Mutating a nanobody against a DUF952 domain-containing protein

Target, a DUF952 domain-containing protein: MSASEIYKIINKDEWAAAEAAGVFKGASIDLTDGYIHFSTPAQAPETAALHFTGQEGLLLVSVSTDALGDALKWEASRGGDLFPHLYAPLEMSHVTRVDDLPVGTDGKHLFPAHVAAVGESS

Starting nanobody, numbered sequentially along the chain: QVQLVESGGGLVQAGGSLRLSCAASRSVSGIGSMGWYRQAPGKQRELVADIYANGNTYYADSVKGRFTIARDNAKNTAYLQMNSLKPEDTAVYYCNAVTSLSYVIQLWGQGTQVTVSS

Backbone model:
């Protein structure tokens, strides 16, 4: 099971450093685990709620799964759901878009409409 | 301040080998990855090889099978063995290290020239 587009939630300053380097090697958890954790459109709002609630200065980085090849693996994680894990650094050329991920008045992040729409199809 | 000290570059004929090394100037806990970028004149810098603390490795397609990266975590040192060198490998090679602490910091070497003659 896979999605055609996957997302990374990241602090603006950390992303700026990756852009300057030309490659994103991962956030702290990714560096610890040795691969980059991503979220599907359906998973991204929960990831934000679990790990980023109330945090300002975040970006939503979009990546096409077609660009990533065999380095992208779909692995079971907590709860048994498959999560996209990238066993390579992320090249800037594979990033399709970067959006601000602002905090709304209720402390929850405001996702671009296309990501929120996927999460509502039940 | 922590610096990365690079060595091992130089001039070599095509088909030859070089071994680059990169060491942190002092002990630093929490280095999550170490690796090399390279930049040829008029080209953008590209990641060549990377190795995470857990031993996972990455290689650019252009160097797979010819380059091997290793690290000695106790010494905070990485090594890049470059075999079967080609003129297109000519570039300045920059060591990079990234911390895995709660604040991710990138460390850069000064760069070392590798020149592969025909």
């Amino acid at each position: 099971m896979s999605a055609s587009e996957i997302y990374k939630i990241i602090n603006k300053d950390e992303w700026a450093a990756a852009e300057a380097a030309g490659v994103f090697k991962g956030a702290s958890i990714d560096l610890t685990d040795g691969y980059i954790h991503f979220s599907t459109p359906a998973q991204a709002p929960e990831t934000a709620a679990l790990h980023f609630t109330g945090q300002e200065g975040l970006l939503l980085v979009s990546v096409s799964t077609d660009a990533l090849g065999d380095a992208l693996k779909w692995e079971a994680s907590r709860g048994g759901d498959l999560f996209p894990h990238l066993y390579a650094p992320l090249e800037m050329s594979h990033v399709t878009r970067v959006d601000d991920l602002p905090v709304g008045t209720d402390g929850k992040h405001l996702f671009p409409a296309h990501v929120a729409a996927v999460g509502e199809s039940s | 301040q922590v610096q990365l000290v690079e060595s091992g570059g130089g001039l070599v004929q095509a088909g030859g080998s070089l071994r680059l090394s990169c060491a942190a100037s002092r002990s630093v806990s929490g280095i999550g990855s170490m690796g090399w970028y390279r930049q040829a004149p008029g080209k953008q810098r590209e990641l060549v090889a990377d190795i995470y603390a857990n031993g996972n490795t990455y290689y650019a397609d252009s160097v797979k099978g010819r380059f091997t990266i290793a690290r000695d975590n106790a010494k905070n040192t990485a090594y890049l063995q470059m075999n079967s060198l080609k003129p297109e490998d000519t570039a300045v090679y920059y060591c990079n290290a990234v911390t895995s602490l709660s604040y991710v910091i990138q460390l850069w070497g000064q760069g070392t020239q590798v020149t592969v003659s025909s």

All the structures and effects described here come from computational predictions of the binding interface, with nothing measured experimentally.

Step 1. G35Y and N56R together have a strongly negative predicted effect. In the starting binder, Gly35 in CDR1 makes no consistent contact, while Asn56 in CDR2 hydrogen bonds to the backbone of target Gly34. The mutant cannot be placed reliably on the target. Both new side chains are much bulkier, so crowding is plausible, but either could be responsible.

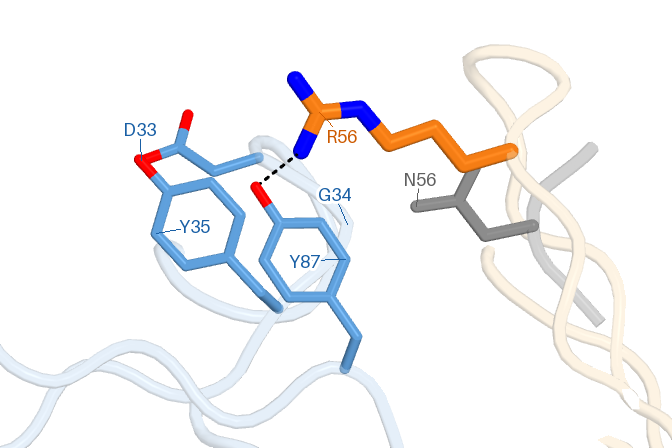
N56R near target Asp33, Gly34, Tyr35 and Tyr87, with the old side chain in gray, the new one in orange and target residues in blue. Throughout, dashed lines are the polar contacts of just the one model drawn; the description keeps to bonds found in a majority of the models.

Step 2. Y58W, in CDR2, gives a large positive predicted effect. Tyr58 rests against the target's loop residues Ala88 and Pro89 and hydrogen bonds to its Glu91. Tryptophan gives up that bond but keeps the packing, which suggests that a broader ring over this nonpolar patch is worth more than the polar contact. This mutant becomes the parent sequence.

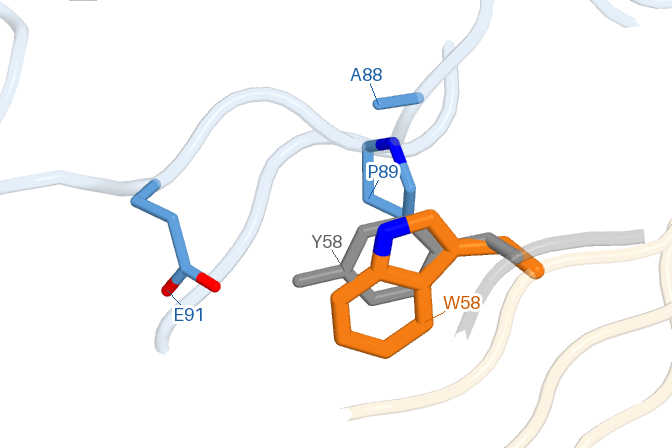
Y58W beside target Ala88, Pro89 and Glu91.

Step 3. For Y52S, also in CDR2, the predicted effect is strongly negative. Tyr52 hydrogen bonds to the backbone of target Lys25 and lies against target Leu31 and Gly34. With serine, no dependable binding mode emerges. It retains a hydroxyl, but probably has neither the reach for that bond nor the surface to replace the ring.

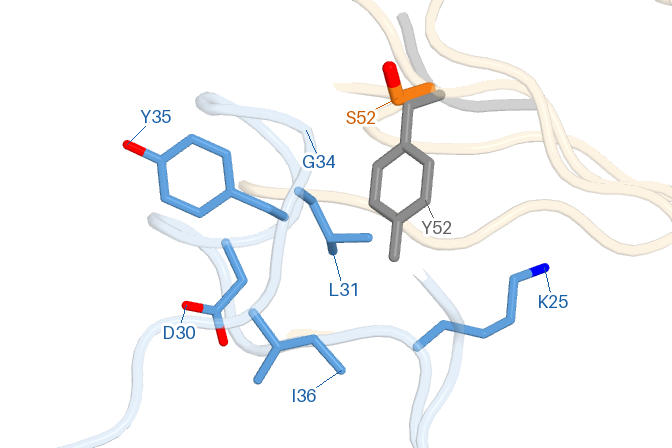
Y52S with target Lys25, Asp30, Leu31 and Gly34.

Step 4. S29T is neutral in the prediction. Neither serine nor threonine at this CDR1 position engages the target consistently. Binder Val98 picks up contact with target Lys25, without apparent benefit, and the parent sequence keeps Ser29.

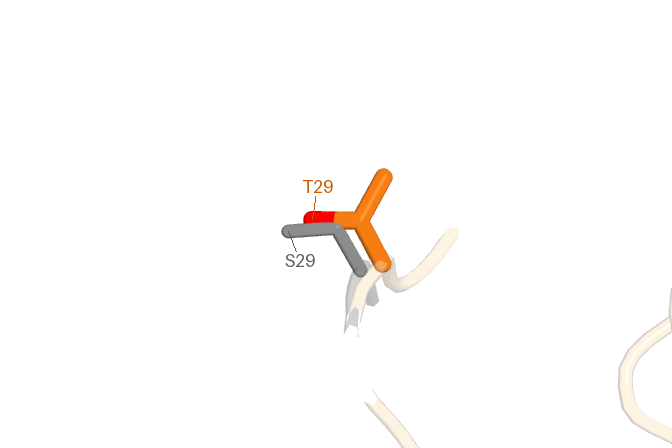
S29T, with no target residue near enough to show.

Step 5. Combining S33A in CDR1 with N96D in CDR3 has a positive predicted effect. Ser33 and Asn96 both hydrogen bond to target Lys25 in the parent sequence. Afterward, Ala33 only grazes target Lys25 and Leu31, while Asp96 forms a salt bridge with the lysine. Binder Arg45 also gains a hydrogen bond to the backbone of target Ala21, although binder Tyr37 and Leu47 lose some packing. The charge pair is an attractive explanation, but this step cannot separate the mutations. Both are carried forward.

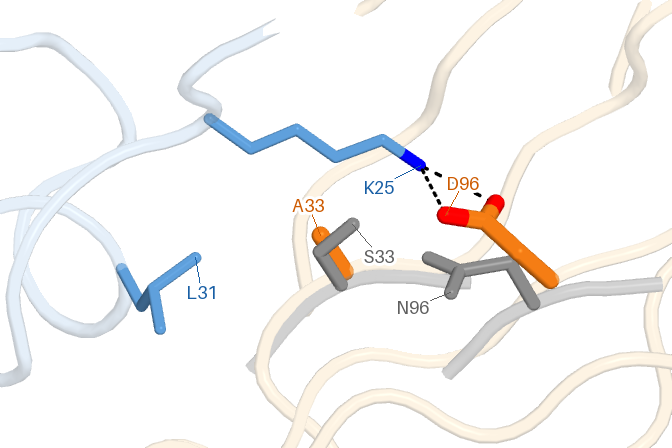
S33A and N96D around target Lys25 and Leu31.

Step 6. The predicted effect of G32S, in CDR1, is large and negative. Gly32 just brushes target Leu31, whereas serine sits more firmly against it, and binder Tyr37 regains contact with target Lys25. These contacts do not explain the loss. The loop may need a backbone shape that glycine adopts more easily.

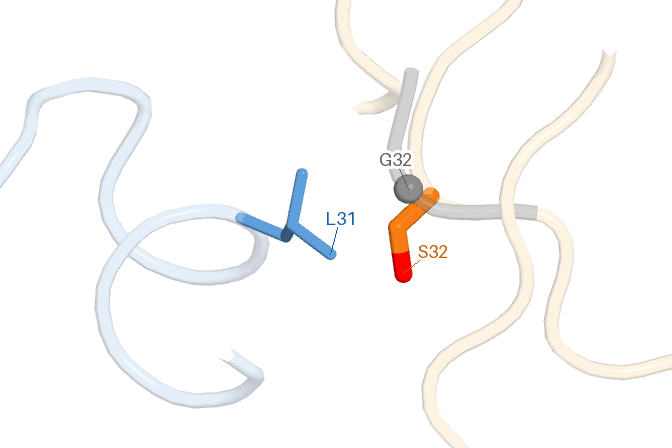
G32S next to target Leu31.

Step 7. N54H, in CDR2, has a negative predicted effect. Asn54 hydrogen bonds to the backbone of target Asp33, while histidine bonds to that of Thr32 instead. Some packing appears elsewhere, but binder Arg45 loses its bond to target Ala21. The compact amide seems to fit this helical stretch better than a ring does.

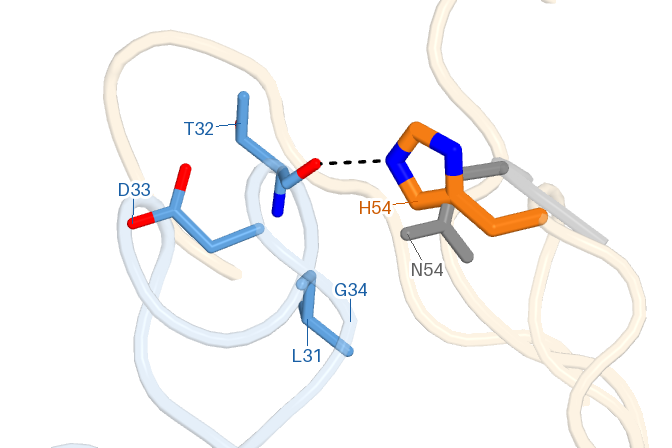
N54H alongside target Leu31, Thr32, Asp33 and Gly34.

Step 8. With V104E, in CDR3, the predicted effect is positive. Val104 leans on target Glu14, but the new glutamate has no lasting partner. Binder Ile105 gains contact with target Asp13, and binder Tyr37 and Leu47 close against target Lys25, while binder Ser100 lets go of target Ser28 and Leu31. The benefit is probably indirect, perhaps because the loop resettles as the new acid avoids target Glu14. Glu104 joins the parent sequence.

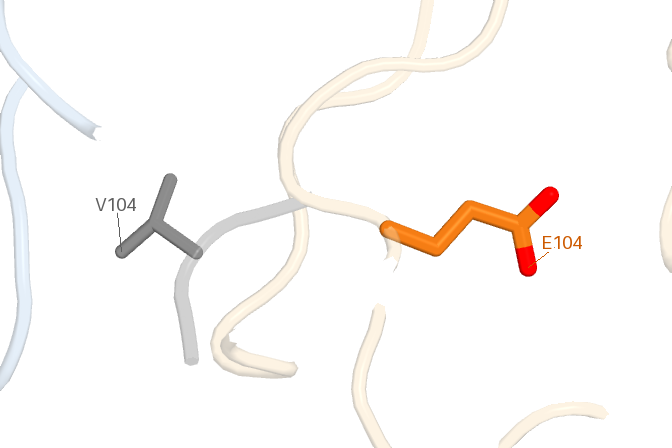
V104E, with the earlier binder overlaid on the new pose and no target residue close enough to draw.

Step 9. Reverting position 96 with D96N gives a negative predicted effect. The salt bridge to target Lys25 becomes an ordinary hydrogen bond. Binder Tyr37 and Gln106 gain contacts, but these do not compensate. Since the two side chains are nearly the same size, the comparison points to the value of the negative charge, and Asp96 stays.

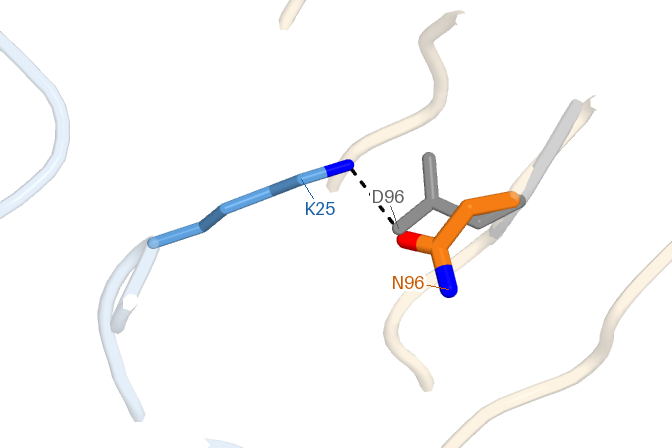
D96N facing target Lys25.

Step 10. D50Q, in CDR2, leaves the prediction essentially unchanged. Asp50 both lies against target Lys25 and forms a salt bridge with it. Glutamine loses the bridge but keeps the packing and reaches target Pro89, while binder Leu47 loses target Val23. This charge looks dispensable, possibly because binder Asp96 already pairs with the lysine. The parent sequence retains Asp50.

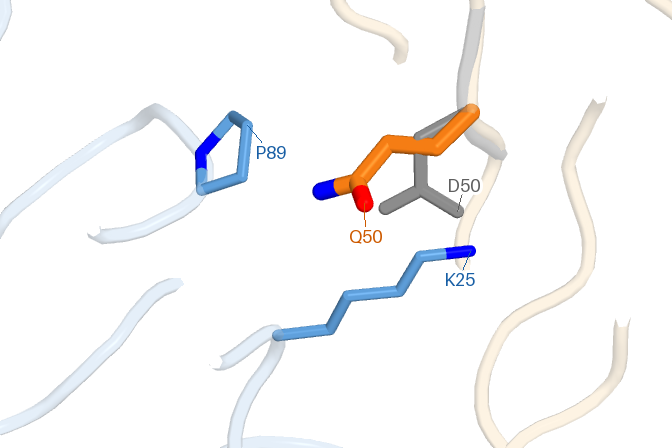
D50Q with target Lys25 and Pro89.

Step 11. The pair Y52D and Q106I has a strongly negative predicted effect. In the parent sequence, Tyr52 bonds to the backbone of target Lys25 and nestles against target Lys25, Leu31 and Gly34, while Gln106 in CDR3 only skims target Ala17 and Ala21. The mutant's placement is uncertain. Step 3 makes the missing tyrosine the likelier cause, though Q106I may contribute.

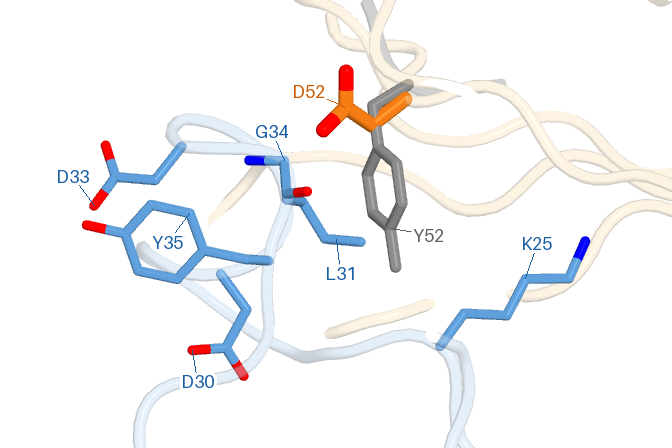
Y52D near target Lys25, Asp30, Leu31, Asp33 and Gly34, with the mutant overlaid on the parent's pose.

Step 12. For Y52E with W58I, the predicted effect is large and negative. These mutations remove the ring beside target Lys25 and Leu31 as well as the ring over target Ala88 and Pro89, and no trustworthy complex results. Smaller, nonaromatic side chains presumably cover these surfaces poorly, but their separate costs are unknown.

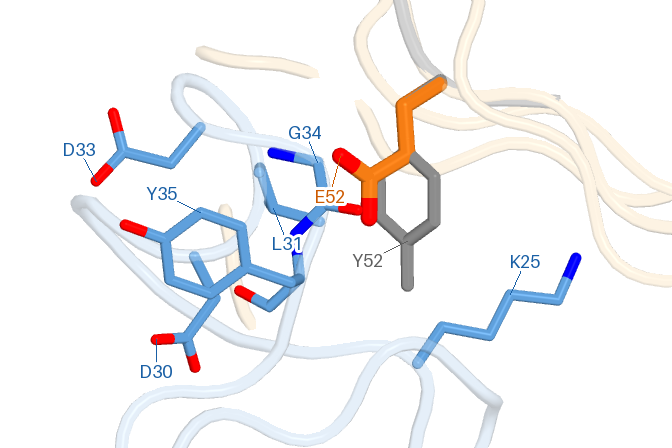
Y52E near target Lys25, Asp30, Leu31, Asp33 and Gly34, shown by superimposing the mutant on the parent's pose.

Step 13. Y52R produces a strongly negative predicted effect. The modelled binder again finds no well-defined position. Arginine is long and can donate hydrogen bonds, so reach alone seems insufficient to replace Tyr52. The site probably needs its rigid, flat ring against target Lys25, Leu31 and Gly34.

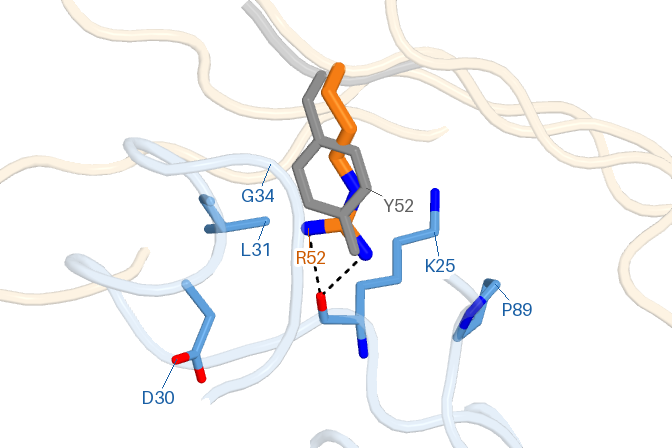
Y52R among target Lys25, Asp30, Leu31, Gly34 and Pro89.

Step 14. M34V and D50E together have a large negative predicted effect. Met34 in CDR1 makes marginal contact with target Lys25, which valine loses. Glu50 still lies against that lysine but lacks the salt bridge of Asp50. Binder Ile105 also leaves target Asp13 and Glu14, and binder Leu47 leaves target Lys25. The interface appears to loosen, though this step does not show which mutation is responsible.

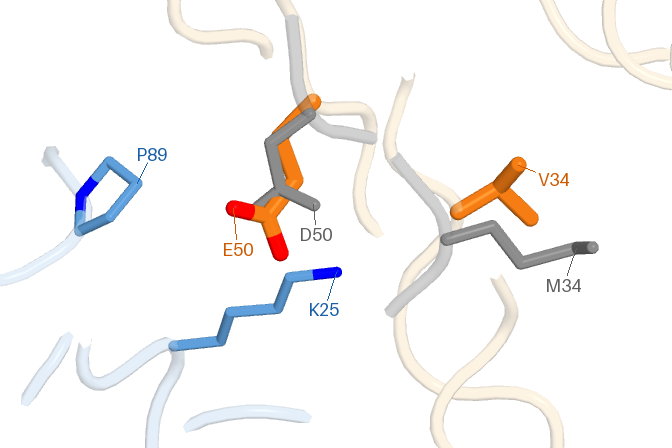
D50E and M34V near target Lys25 and Pro89.

Step 15. The predicted effect of G35A is strongly negative. Glycine and alanine both make only faint contact with target Lys25, but the surroundings change. Binder Tyr37 trades its packing against the lysine for a hydrogen bond, binder Leu47 loses contact with it, and binder Arg45 loses its bond to the backbone of target Ala20. Even a methyl group may crowd the lysine's site, which would also fit the tyrosine in step 1.

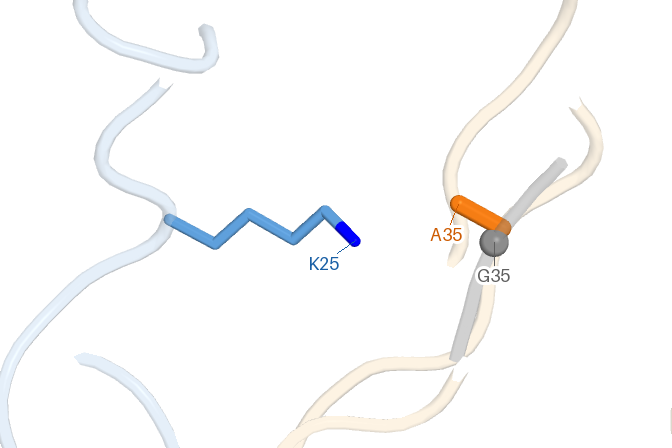
G35A beside target Lys25.

Step 16. Pairing G35A with I105V gives a large negative predicted effect. Ala35 now presses against target Lys25, and binder Tyr37, Arg45 and Leu47 lose the same interactions as in step 15. In CDR3, Ile105 lies along the target helix at Asp13, Glu14 and Ala17, contacts that the shorter valine does not hold. G35A is damaging enough alone that the cost of I105V remains unclear.

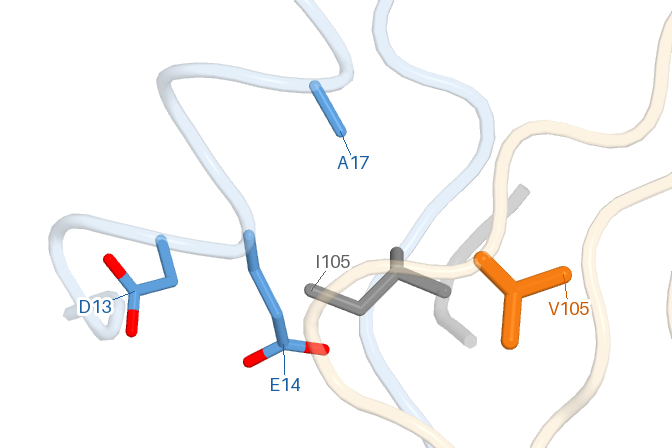
I105V opposite target Asp13, Glu14 and Ala17.

Step 17. For Y52G with N54D, the predicted effect is strongly negative. Glycine removes the Tyr52 side chain altogether, and aspartate replaces the amide that bonds to the backbone of target Asp33. No credible docking is obtained. Losing the tyrosine could account for this, although an added acid near target Asp33 may also be unfavorable.

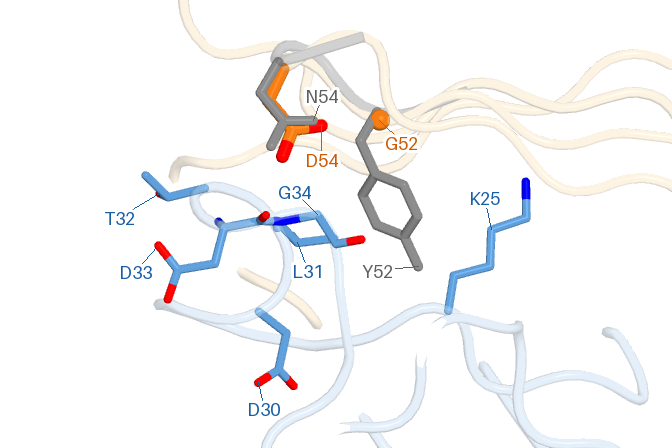
Y52G and N54D near target Lys25, Leu31, Thr32, Asp33 and Gly34, with the mutant laid over the parent's pose.

Step 18. D50E alone has a large negative predicted effect, so it could account for step 14. Glutamate stays against target Lys25 without the salt bridge, and binder Arg45, Val98 and Ile105 lose contacts with target Ala20, Lys25 and Asp13, respectively. Length alone is not the explanation, since glutamine is tolerated. The longer side chain may instead put a negative charge where it cannot pair well.

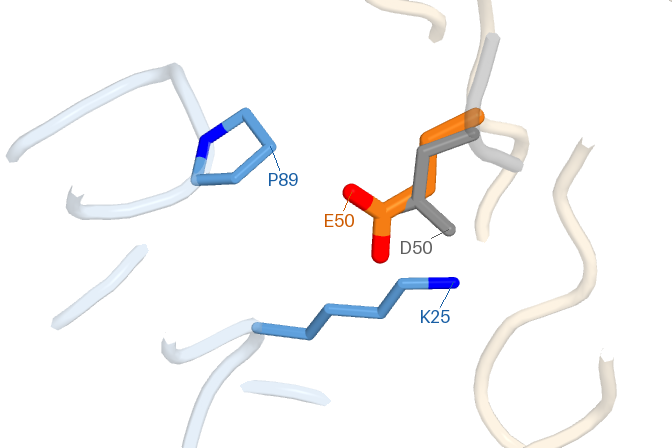
D50E next to target Lys25 and Pro89.

Step 19. D50N comes out neutral in the prediction. Asparagine keeps the packing against target Lys25 and replaces the salt bridge with a hydrogen bond. As with glutamine, an uncharged amide appears sufficient here. The parent sequence keeps Asp50.

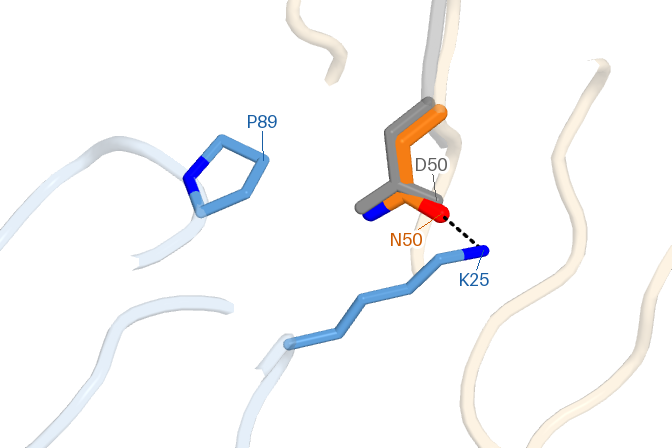
D50N beside target Lys25 and Pro89.

The best design is the parent sequence established in step 8, carrying S33A, Y58W, N96D and V104E. Its predicted interface is confidently modelled and is a large improvement on the starting one.

Final sequence: QVQLVESGGGLVQAGGSLRLSCAASRSVSGIGAMGWYRQAPGKQRELVADIYANGNTWYADSVKGRFTIARDNAKNTAYLQMNSLKPEDTAVYYCDAVTSLSYEIQLWGQGTQVTVSS

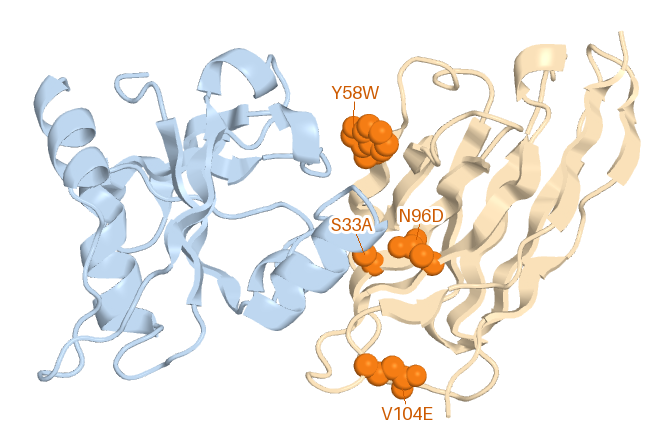
The final complex, with the target in pale blue, the binder in pale orange and side chains that differ from the start as orange spheres.

The predictions favor a binder built around target Lys25, with aspartate at binder position 96 to pair with it, Tyr37, Leu47 and Val98 alongside, and glycine at 35, apparently to leave room. Binder position 50 accepts aspartate, asparagine or glutamine. They also favor two aromatic residues in CDR2: Tyr52 against target Lys25, Leu31 and Gly34, and Trp58 over target Ala88 and Pro89.

Around this core, binder Asn54, Asn56 and Arg45 supply hydrogen bonds to the target backbone, while binder Ile105 and Trp108 provide nonpolar surface along the helix from target Asp13 to Ala21. Glutamate is preferred to valine at binder position 104, despite having no steady partner. The binder changes to avoid, according to these predictions, are replacing Tyr52, adding a side chain at Gly32 or Gly35, removing the charge at 96, and placing glutamate at 50 or histidine at 54.